Scientist: The target is an HPt domain-containing protein from Actinoplanes: MEDGREGEIRTRLADIGGPEPGDGERALMARLVRSFVGKTPAGVELLGELLRGGDPEAVRDHAHSMKGSAANIGADQLAAIFREVEDAARDGAVPDPDLTIGRLAAEQALVLGLLEDVAAELERV

The starting minibinder is: MLRELFLYIALKMLDIIERLGEGSGDSFFKFFIYLDDFISKLQEMRKKLEKLEKEEKELEKKQ

Modelled complex:
């Protein structure tokens, strides 16, 4: 749907399964995508709780962990938001929880849908 | 072949990582850290397997 997001996803998945993946590679790629998609909403919810708690170290560590996974699966815009949160928290600032969760919710709605579509494509025999 | 073994091990490792995500708090943190590290290692392993398969093919051609 959004320009660039699908391309970023497919590029990073090709790093995992190759440019012409076989059935086994496709199954692995789909499992990785579905694992990430399945956990990301709860992970974002936890980040929101940590932001409201006001502990920069906890915010930094959680944002860092989600940033890495998002980048490796090709969810680059989602990773960019996590990086901004991580950087602010590293400086001792806690970003506004409502603004941050709003940005994450909007982006995850777009990119998780694309990831689900890509996973379904990989699963087709 | 090495490729089939790689895929089997990779899927078993992913099963373990997903079980870490079934907890709360620290388990969500560990899930994302381990998933990131796992994906990076998969990329490296794929490159090694491609190299070995290419070398195996070249050896078979000499027969």
């Amino acid at each position: 749907m959004e320009d660039g997001r699908e391309g970023e996803i497919r590029t990073r998945l090709a790093d995992i399964g190759g440019p012409e993946p076989g059935d086994g590679e496709r199954a692995l790629m789909a499992r990785l995508v579905r694992s990430f998609v399945g956990k990301t909403p709860a992970g974002v919810e936890l980040l929101g709780e940590l932001l409201r708690g006001g502990d920069p170290e906890a915010v930094r560590d959680h944002a860092h962990s989600m940033k890495g996974s998002a980048a490796n699966i090709g969810a680059d815009q989602l990773a960019a938001i996590f990086r901004e949160v991580e950087d602010a928290a590293r400086d001792g600032a806690v970003p506004d929880p409502d603004l941050t969760i709003g940005r994450l919710a909007a982006e995850q709605a777009l990119v998780l849908g694309l990831l689900e579509d890509v996973a379904a494509e990989l699963e087709r025999v | 072949m090495l490729r089939e073994l790689f895929l089997y091990i990779a899927l078993k490792m992913l099963d373990i990582i997903e079980r870490l995500g079934e907890g709360s708090g620290d388990s969500f943190f560990k899930f994302f850290i381990y998933l990131d590290d796992f994906i990076s290692k998969l990329q490296e392993m794929r490159k090694k397997l491609e190299k070995l398969e290419k070398e195996e093919k070249e050896l078979e051609k000499k027969q």

Every structure and outcome here is a computed prediction, not a lab measurement.

The first candidate is L14K+D36E+L42M. Binder Leu14 touches target Arg31 and Leu32, Asp36 hydrogen-bonds to target Asn72, and Leu42 meets target Ile16, Leu28 and Leu32. Is this an improvement or a regression?

Colleague: A large predicted regression, with no reliable binding pose. A charge beside greasy target Leu32 may be costly, but the swaps can't be separated.

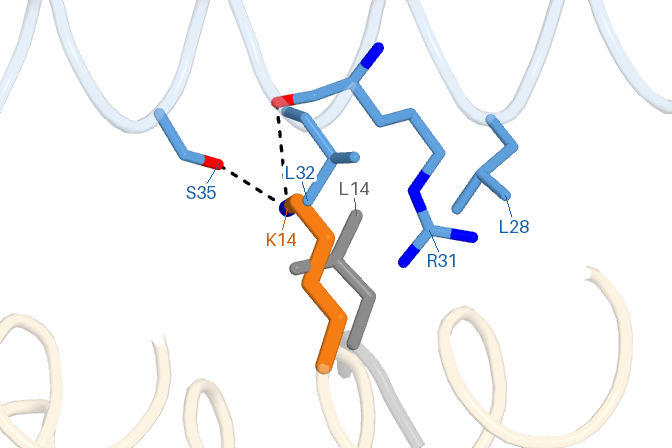
L14K near target Arg31 and Leu32, with the old side chain gray, the new one orange and target residues blue. Throughout, dashed lines are the polar contacts of just the one model drawn; a bond that most other predictions lack is treated as absent in the text.

Scientist: What would you expect from F6Y+F28E+D36G? Binder Phe6 has no steady contact, Phe28 lies against target Lys39 and Ala42, and Asp36 meets target Gly68 and Asn72.

Colleague: Expect stronger binding, probably; this becomes the working design. Tyr6 stays free, Glu28 forms a salt bridge with target Lys39, and Gly36 makes backbone hydrogen bonds with target Ser69 and Asn72. Charge pairing and a closer fit may both help.

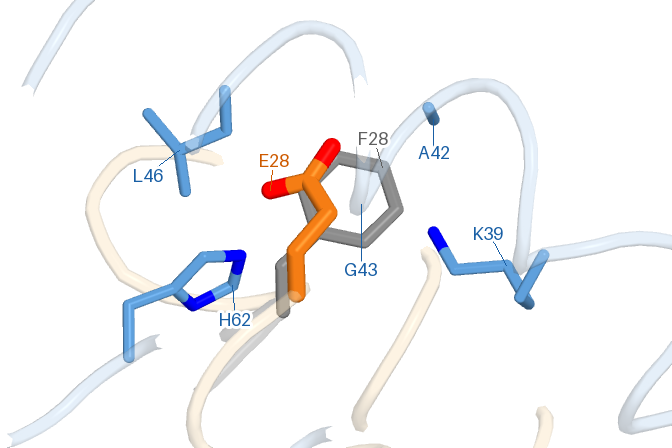
F28E with target Lys39 and Ala42.

Scientist: Does F29Y+I33K+R46L leave affinity intact? Binder Phe29 and Ile33 touch target Ser65, and Arg46 touches target Ile16 and Gly17.

Colleague: No, predicted affinity drops sharply and the binder shifts. Tyr29 bonds to the backbone of target Lys39 and Gly43, Lys33 reaches target Gly68, and Leu46 loses contact. The new contacts apparently don't compensate for the rearrangement.

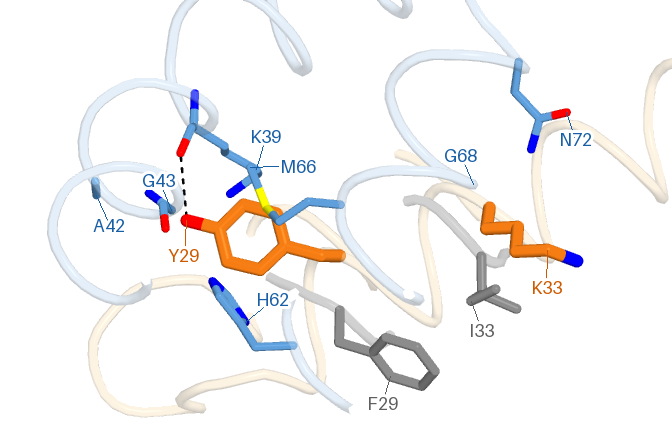
F29Y+I33K, binders superimposed, with target Lys39, Gly43 and Gly68.

Scientist: Is F31M+L42M likely to reinforce the interaction? Binder Phe31 rests on target Ser35 and Lys39, and Leu42 on target Ile16, Leu28 and Leu32.

Colleague: No, it is predicted to be badly undermined. The pose moves and neither methionine holds a contact. Flexible chains may fit these surfaces less well than a ring and a branched chain.

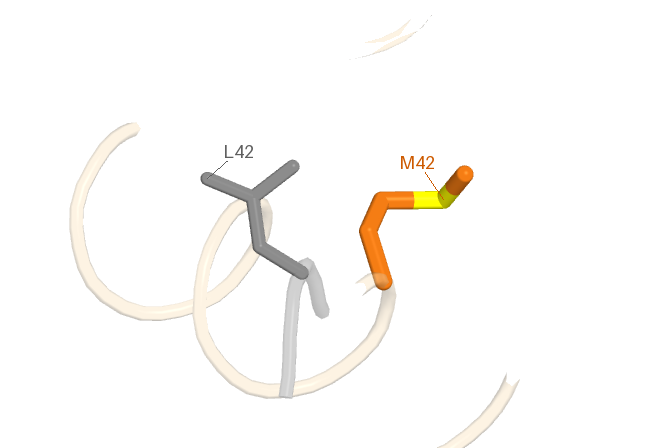
L42M, binders superimposed, with no target residue near enough to draw.

Scientist: Is F32R+I39T a step forward or back? Binder Phe32 nestles among target Phe36, Lys39 and Met66, while Ile39 touches target Ile16 and Asn72.

Colleague: A long step back in the predictions, with no dependable pose. Polar side chains probably suit these largely hydrophobic sites poorly.

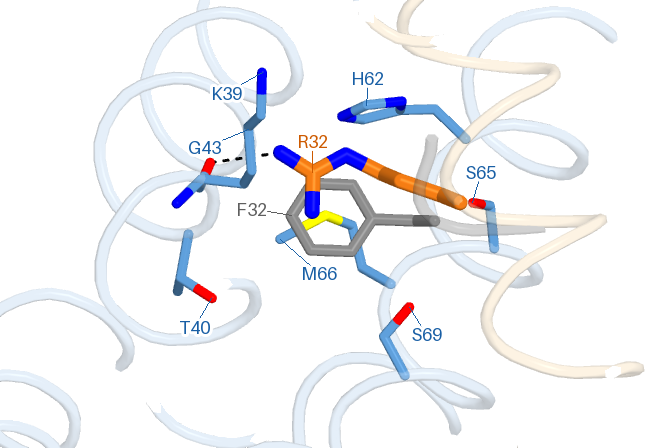
F32R with target Lys39, Ser65 and Met66.

Scientist: What should I expect from Y8E+F29T? Binder Tyr8 has no steady contact, and Phe29 touches target Asp61 and Ser65.

Colleague: Expect stronger binding, so both swaps join the working design. Glu8 stays off the target, Thr29 hydrogen-bonds to target His62, and binder Phe32 adds packing against target Gly43 and Ser69. A smaller neighbor may let that ring settle, though Glu8 could contribute.

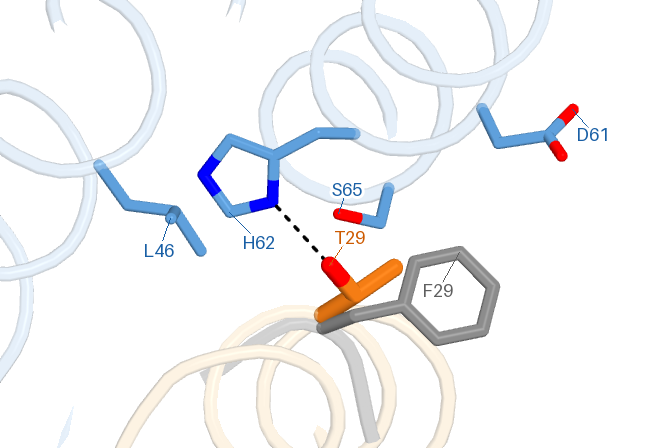
F29T with target Asp61, His62 and Ser65.

Scientist: Does affinity survive F31Y+L35V+R46H? Binder Phe31 touches target Ser35 and Lys39, Leu35 touches target Phe36, and Arg46 lies along target Asp15 to Gly18.

Colleague: Yes, predicted affinity is about the same, and the working design stays. Tyr31 hydrogen-bonds to target Ser35, Val35 only grazes the surface, and His46 bonds to the backbone of target Ile16. New hydrogen bonds may offset lost packing.

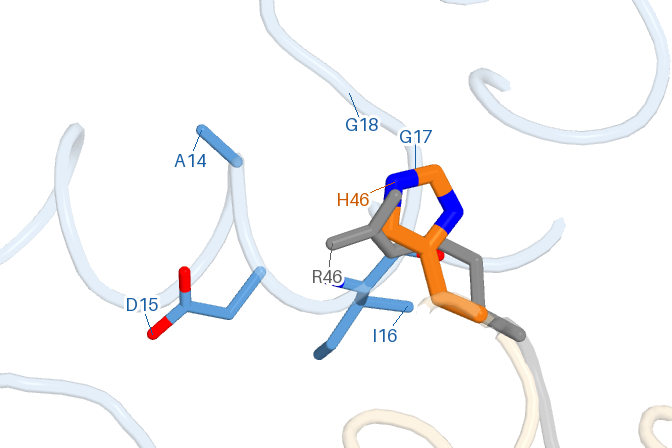
R46H with target Asp15, Ile16 and Gly17.

Scientist: Would L11R+E28I+F32I strengthen the interaction? Binder Leu11 touches target Leu28 and Arg31, Glu28 pairs with target Lys39, and Phe32 sits between target Phe36 and Met66.

Colleague: No, expect it to be greatly weakened. Arg11 merely brushes target Arg31, Ile28 touches target Ala42 with no salt bridge, and Ile32 keeps only target Ser65 and Met66. Like charges and an underfilled pocket are plausible causes.

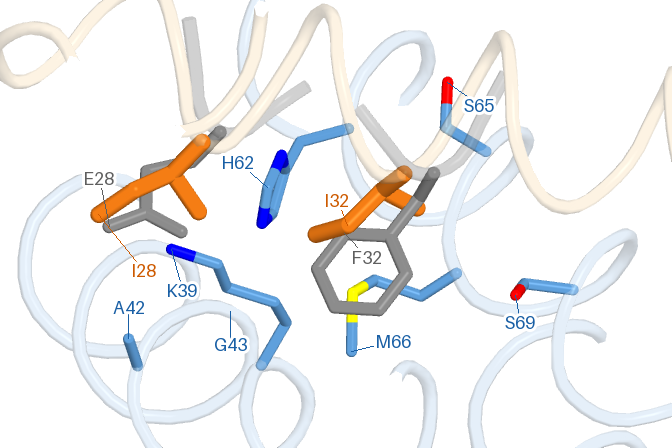
E28I+F32I with target Lys39, Ala42 and Met66.

Scientist: How does R3D+E18D+R46K compare with the working design? Binder Arg3 pairs with target Glu25, Glu18 pairs with target Arg31, and Arg46 bonds to the backbone of target Asp15.

Colleague: A large predicted regression, without a trustworthy pose. Asp3 could repel target Glu25, and the shorter Asp18 may not reach its partner.

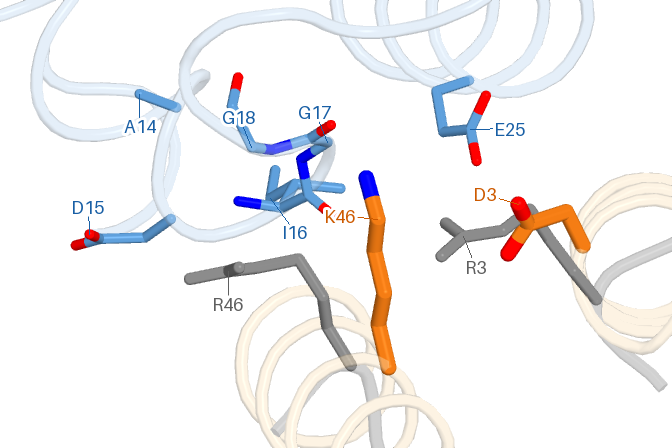
R3D+R46K, laid onto the working design's pose, with target Asp15 and Glu25.

Scientist: What would M1S+L35F+I39L do? Binder Met1 has no steady contact, Leu35 touches target Phe36, and Ile39 touches target Ile16 and Asn72.

Colleague: Expect stronger binding; this is the new working design. Ser1 stays free, Phe35 spans target Leu32 and Phe36, and Leu39 meets target Leu32, Asn72 and Ile73. Together they probably cover this hydrophobic patch better.

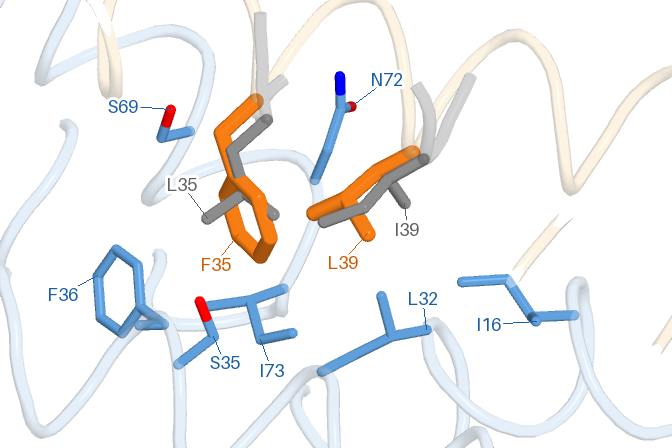
L35F+I39L with target Leu32, Phe36 and Ile73.

Scientist: Does R3H+G36L+L39M preserve affinity? Binder Arg3 pairs with target Glu25, Gly36 bonds with target Ser69 and Asn72, and Leu39 sits on that patch.

Colleague: No, predicted affinity falls steeply, and no convincing pose emerges. Leucine may not fit where glycine approaches the target, and histidine probably weakens the salt bridge.

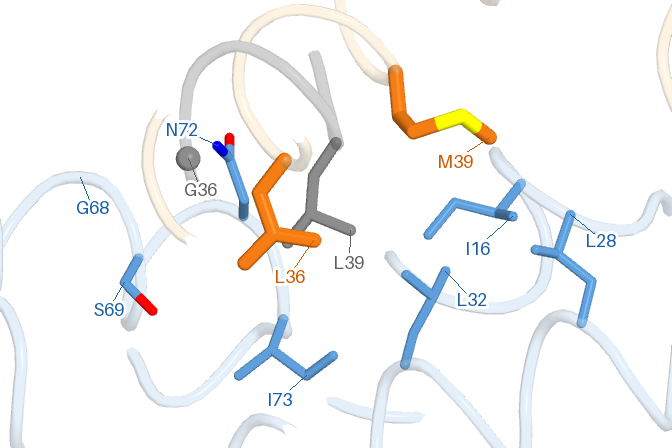
G36L+L39M with target Ser69, Asn72 and Ile73.

Scientist: Is L11F+Q43A+K62N likely to reinforce binding? Binder Leu11 touches target Leu28 and Arg31, Gln43 hydrogen-bonds to target Arg12 and Asn72, and Lys62 has no steady partner.

Colleague: No, predicted binding is left as is, and so is the working design. Phe11 adds target Ala27, Ala43 keeps only target Asp15, and Asn62 stays free. The glutamine's hydrogen bonds seem dispensable.

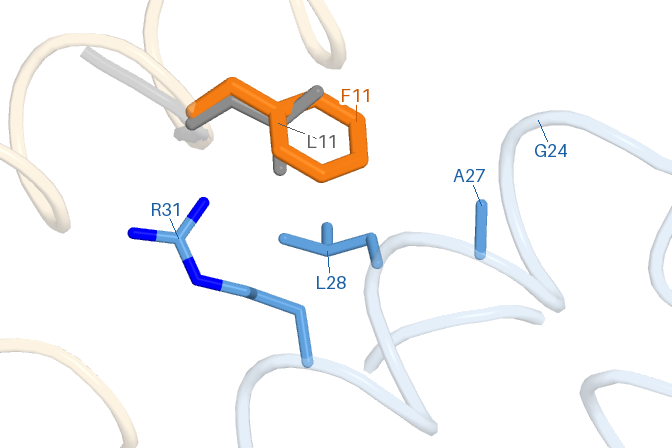
L11F with target Ala27, Leu28 and Arg31.

Scientist: Is L11F+I33F an improvement or a regression? Binder Leu11 sits as before, and Ile33 just grazes target Ser65.

Colleague: Neither; it is predicted to perform on par and isn't kept. Phe11 again reaches target Ala27, while Phe33 still only grazes. The extra bulk probably buries little surface.

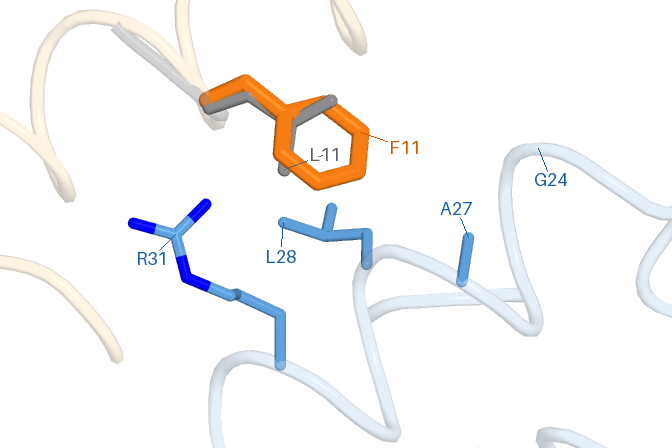
L11F with target Gly24, Ala27 and Leu28.

Scientist: What do you expect of I17V+Q43A? Binder Ile17 has no steady contact, and Gln43 touches target Asp15 and Ile16 besides making its hydrogen bonds.

Colleague: Expect roughly unchanged binding, with neither swap retained. Val17 stays off the target and Ala43 loses those bonds, which may be worth little more than bonds to water.

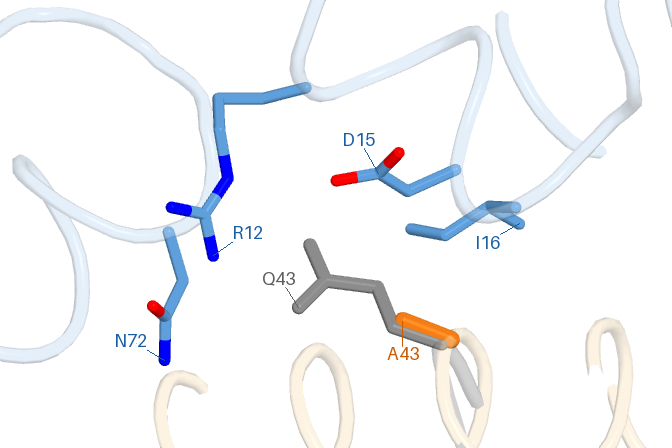
Q43A with target Arg12, Asp15 and Asn72.

Scientist: Does L11F+L14I leave affinity intact? Both binder leucines touch target Arg31, and Leu14 also meets target Leu32.

Colleague: Yes, predicted affinity holds, and the working design stands. Phe11 adds target Ala27 and Ile14 keeps both partners, suggesting that either branched hydrophobe serves there.

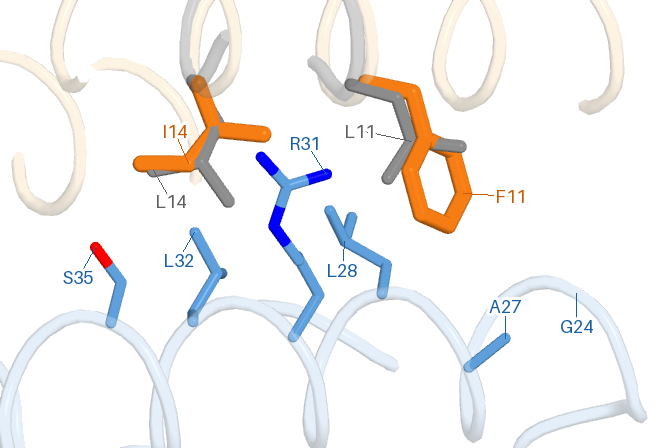
L11F+L14I with target Leu28, Arg31 and Leu32.

Scientist: Would D37E+Q43A+Q63N reinforce the interaction? Of these binder residues, only Gln43 has steady partners, including target Arg12 and Asn72.

Colleague: No, expect little change, so nothing carries forward. Ala43 again keeps only target Asp15, and the other swaps probably matter little because they stay off the interface.

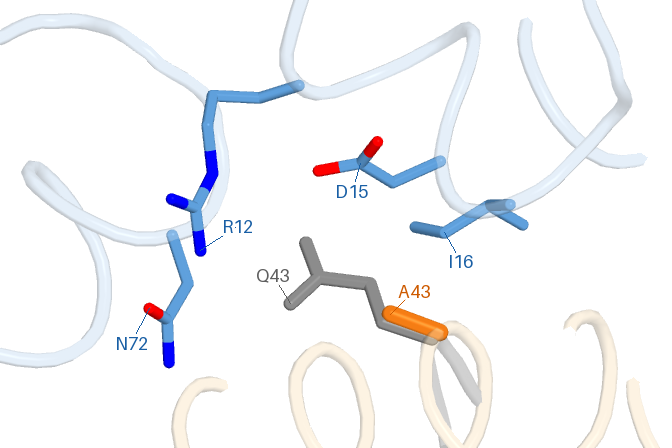
Q43A with target Arg12, Asp15 and Ile16.

Scientist: Is L14M+S27T+G36A better or worse? Binder Leu14 touches target Arg31 and Leu32, Ser27 brushes target Lys39, and Gly36 bonds with target Ser69 and Asn72.

Colleague: Worse in predicted binding. Met14 keeps its partners, Thr27 loses touch, and Ala36 retains the bonds while pressing on target Gly68 and Ser69. Its methyl may crowd them, but the contacts don't settle the cause.

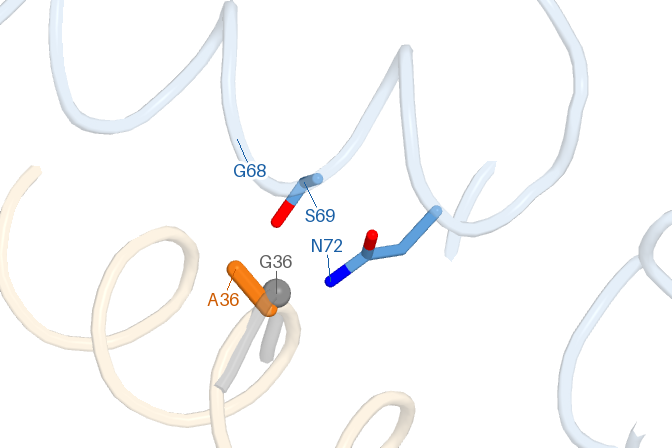
G36A with target Gly68, Ser69 and Asn72.

Scientist: What would happen with T29N+F31Y+R46T? Binder Thr29 now skims target Leu46 and His62, Phe31 touches target Ser35 and Lys39, and Arg46 pairs with target Glu25.

Colleague: Expect much weaker binding, with no credible pose. Tyr31 is tolerated in another candidate, so suspicion falls on Asn29 or the short, uncharged Thr46.

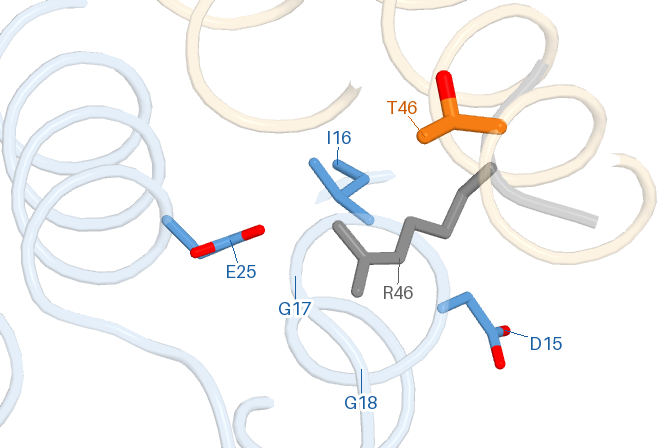
R46T, laid onto the working design's pose, with target Ile16 and Glu25.

Scientist: Which design is best overall?

Colleague: The one combining F6Y+F28E+D36G, Y8E+F29T and M1S+L35F+I39L, predicted to bind far better than the start: SLRELYLEIALKMLDIIERLGEGSGDSETKFFIYFGDFLSKLQEMRKKLEKLEKEEKELEKKQ

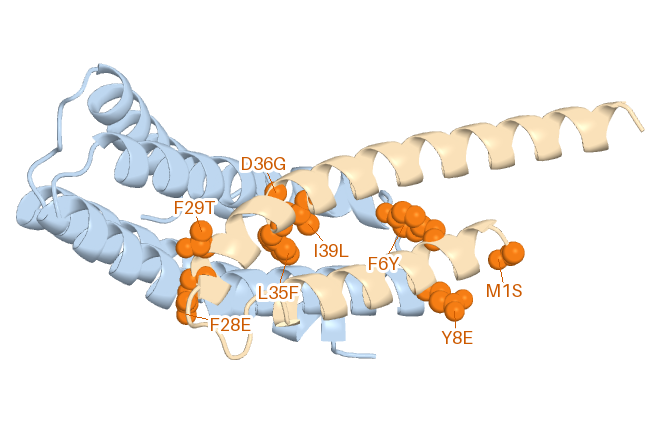
The final complex, with the target pale blue, the binder pale orange and changed side chains as orange spheres.

Scientist: What does this target want from a binder?

Colleague: The swaps come in groups, so individual roles are inferred. The predictions favor a hydrophobic core: binder Phe32 against target Phe36 and Met66, an aromatic ring at binder position 31, and binder Leu14, Phe35, Leu39 and Leu42 around target Leu32. They favor glycine at binder position 36, where the helices come close.

Around that core, they favor complementary charges, with binder Arg3 and Arg46 facing target Glu25, and binder Asp15 and Glu18 facing target Arg31. Binder Glu28 and Thr29 arrive with gains, although their polar contacts fade in the final model. Phenylalanine at binder position 11 and alanine at 43 are tolerated.

The predictions disfavor candidates with positive charge at binder positions 11, 14 or 32, methionine at 42, added bulk at 36, or no ring at 32.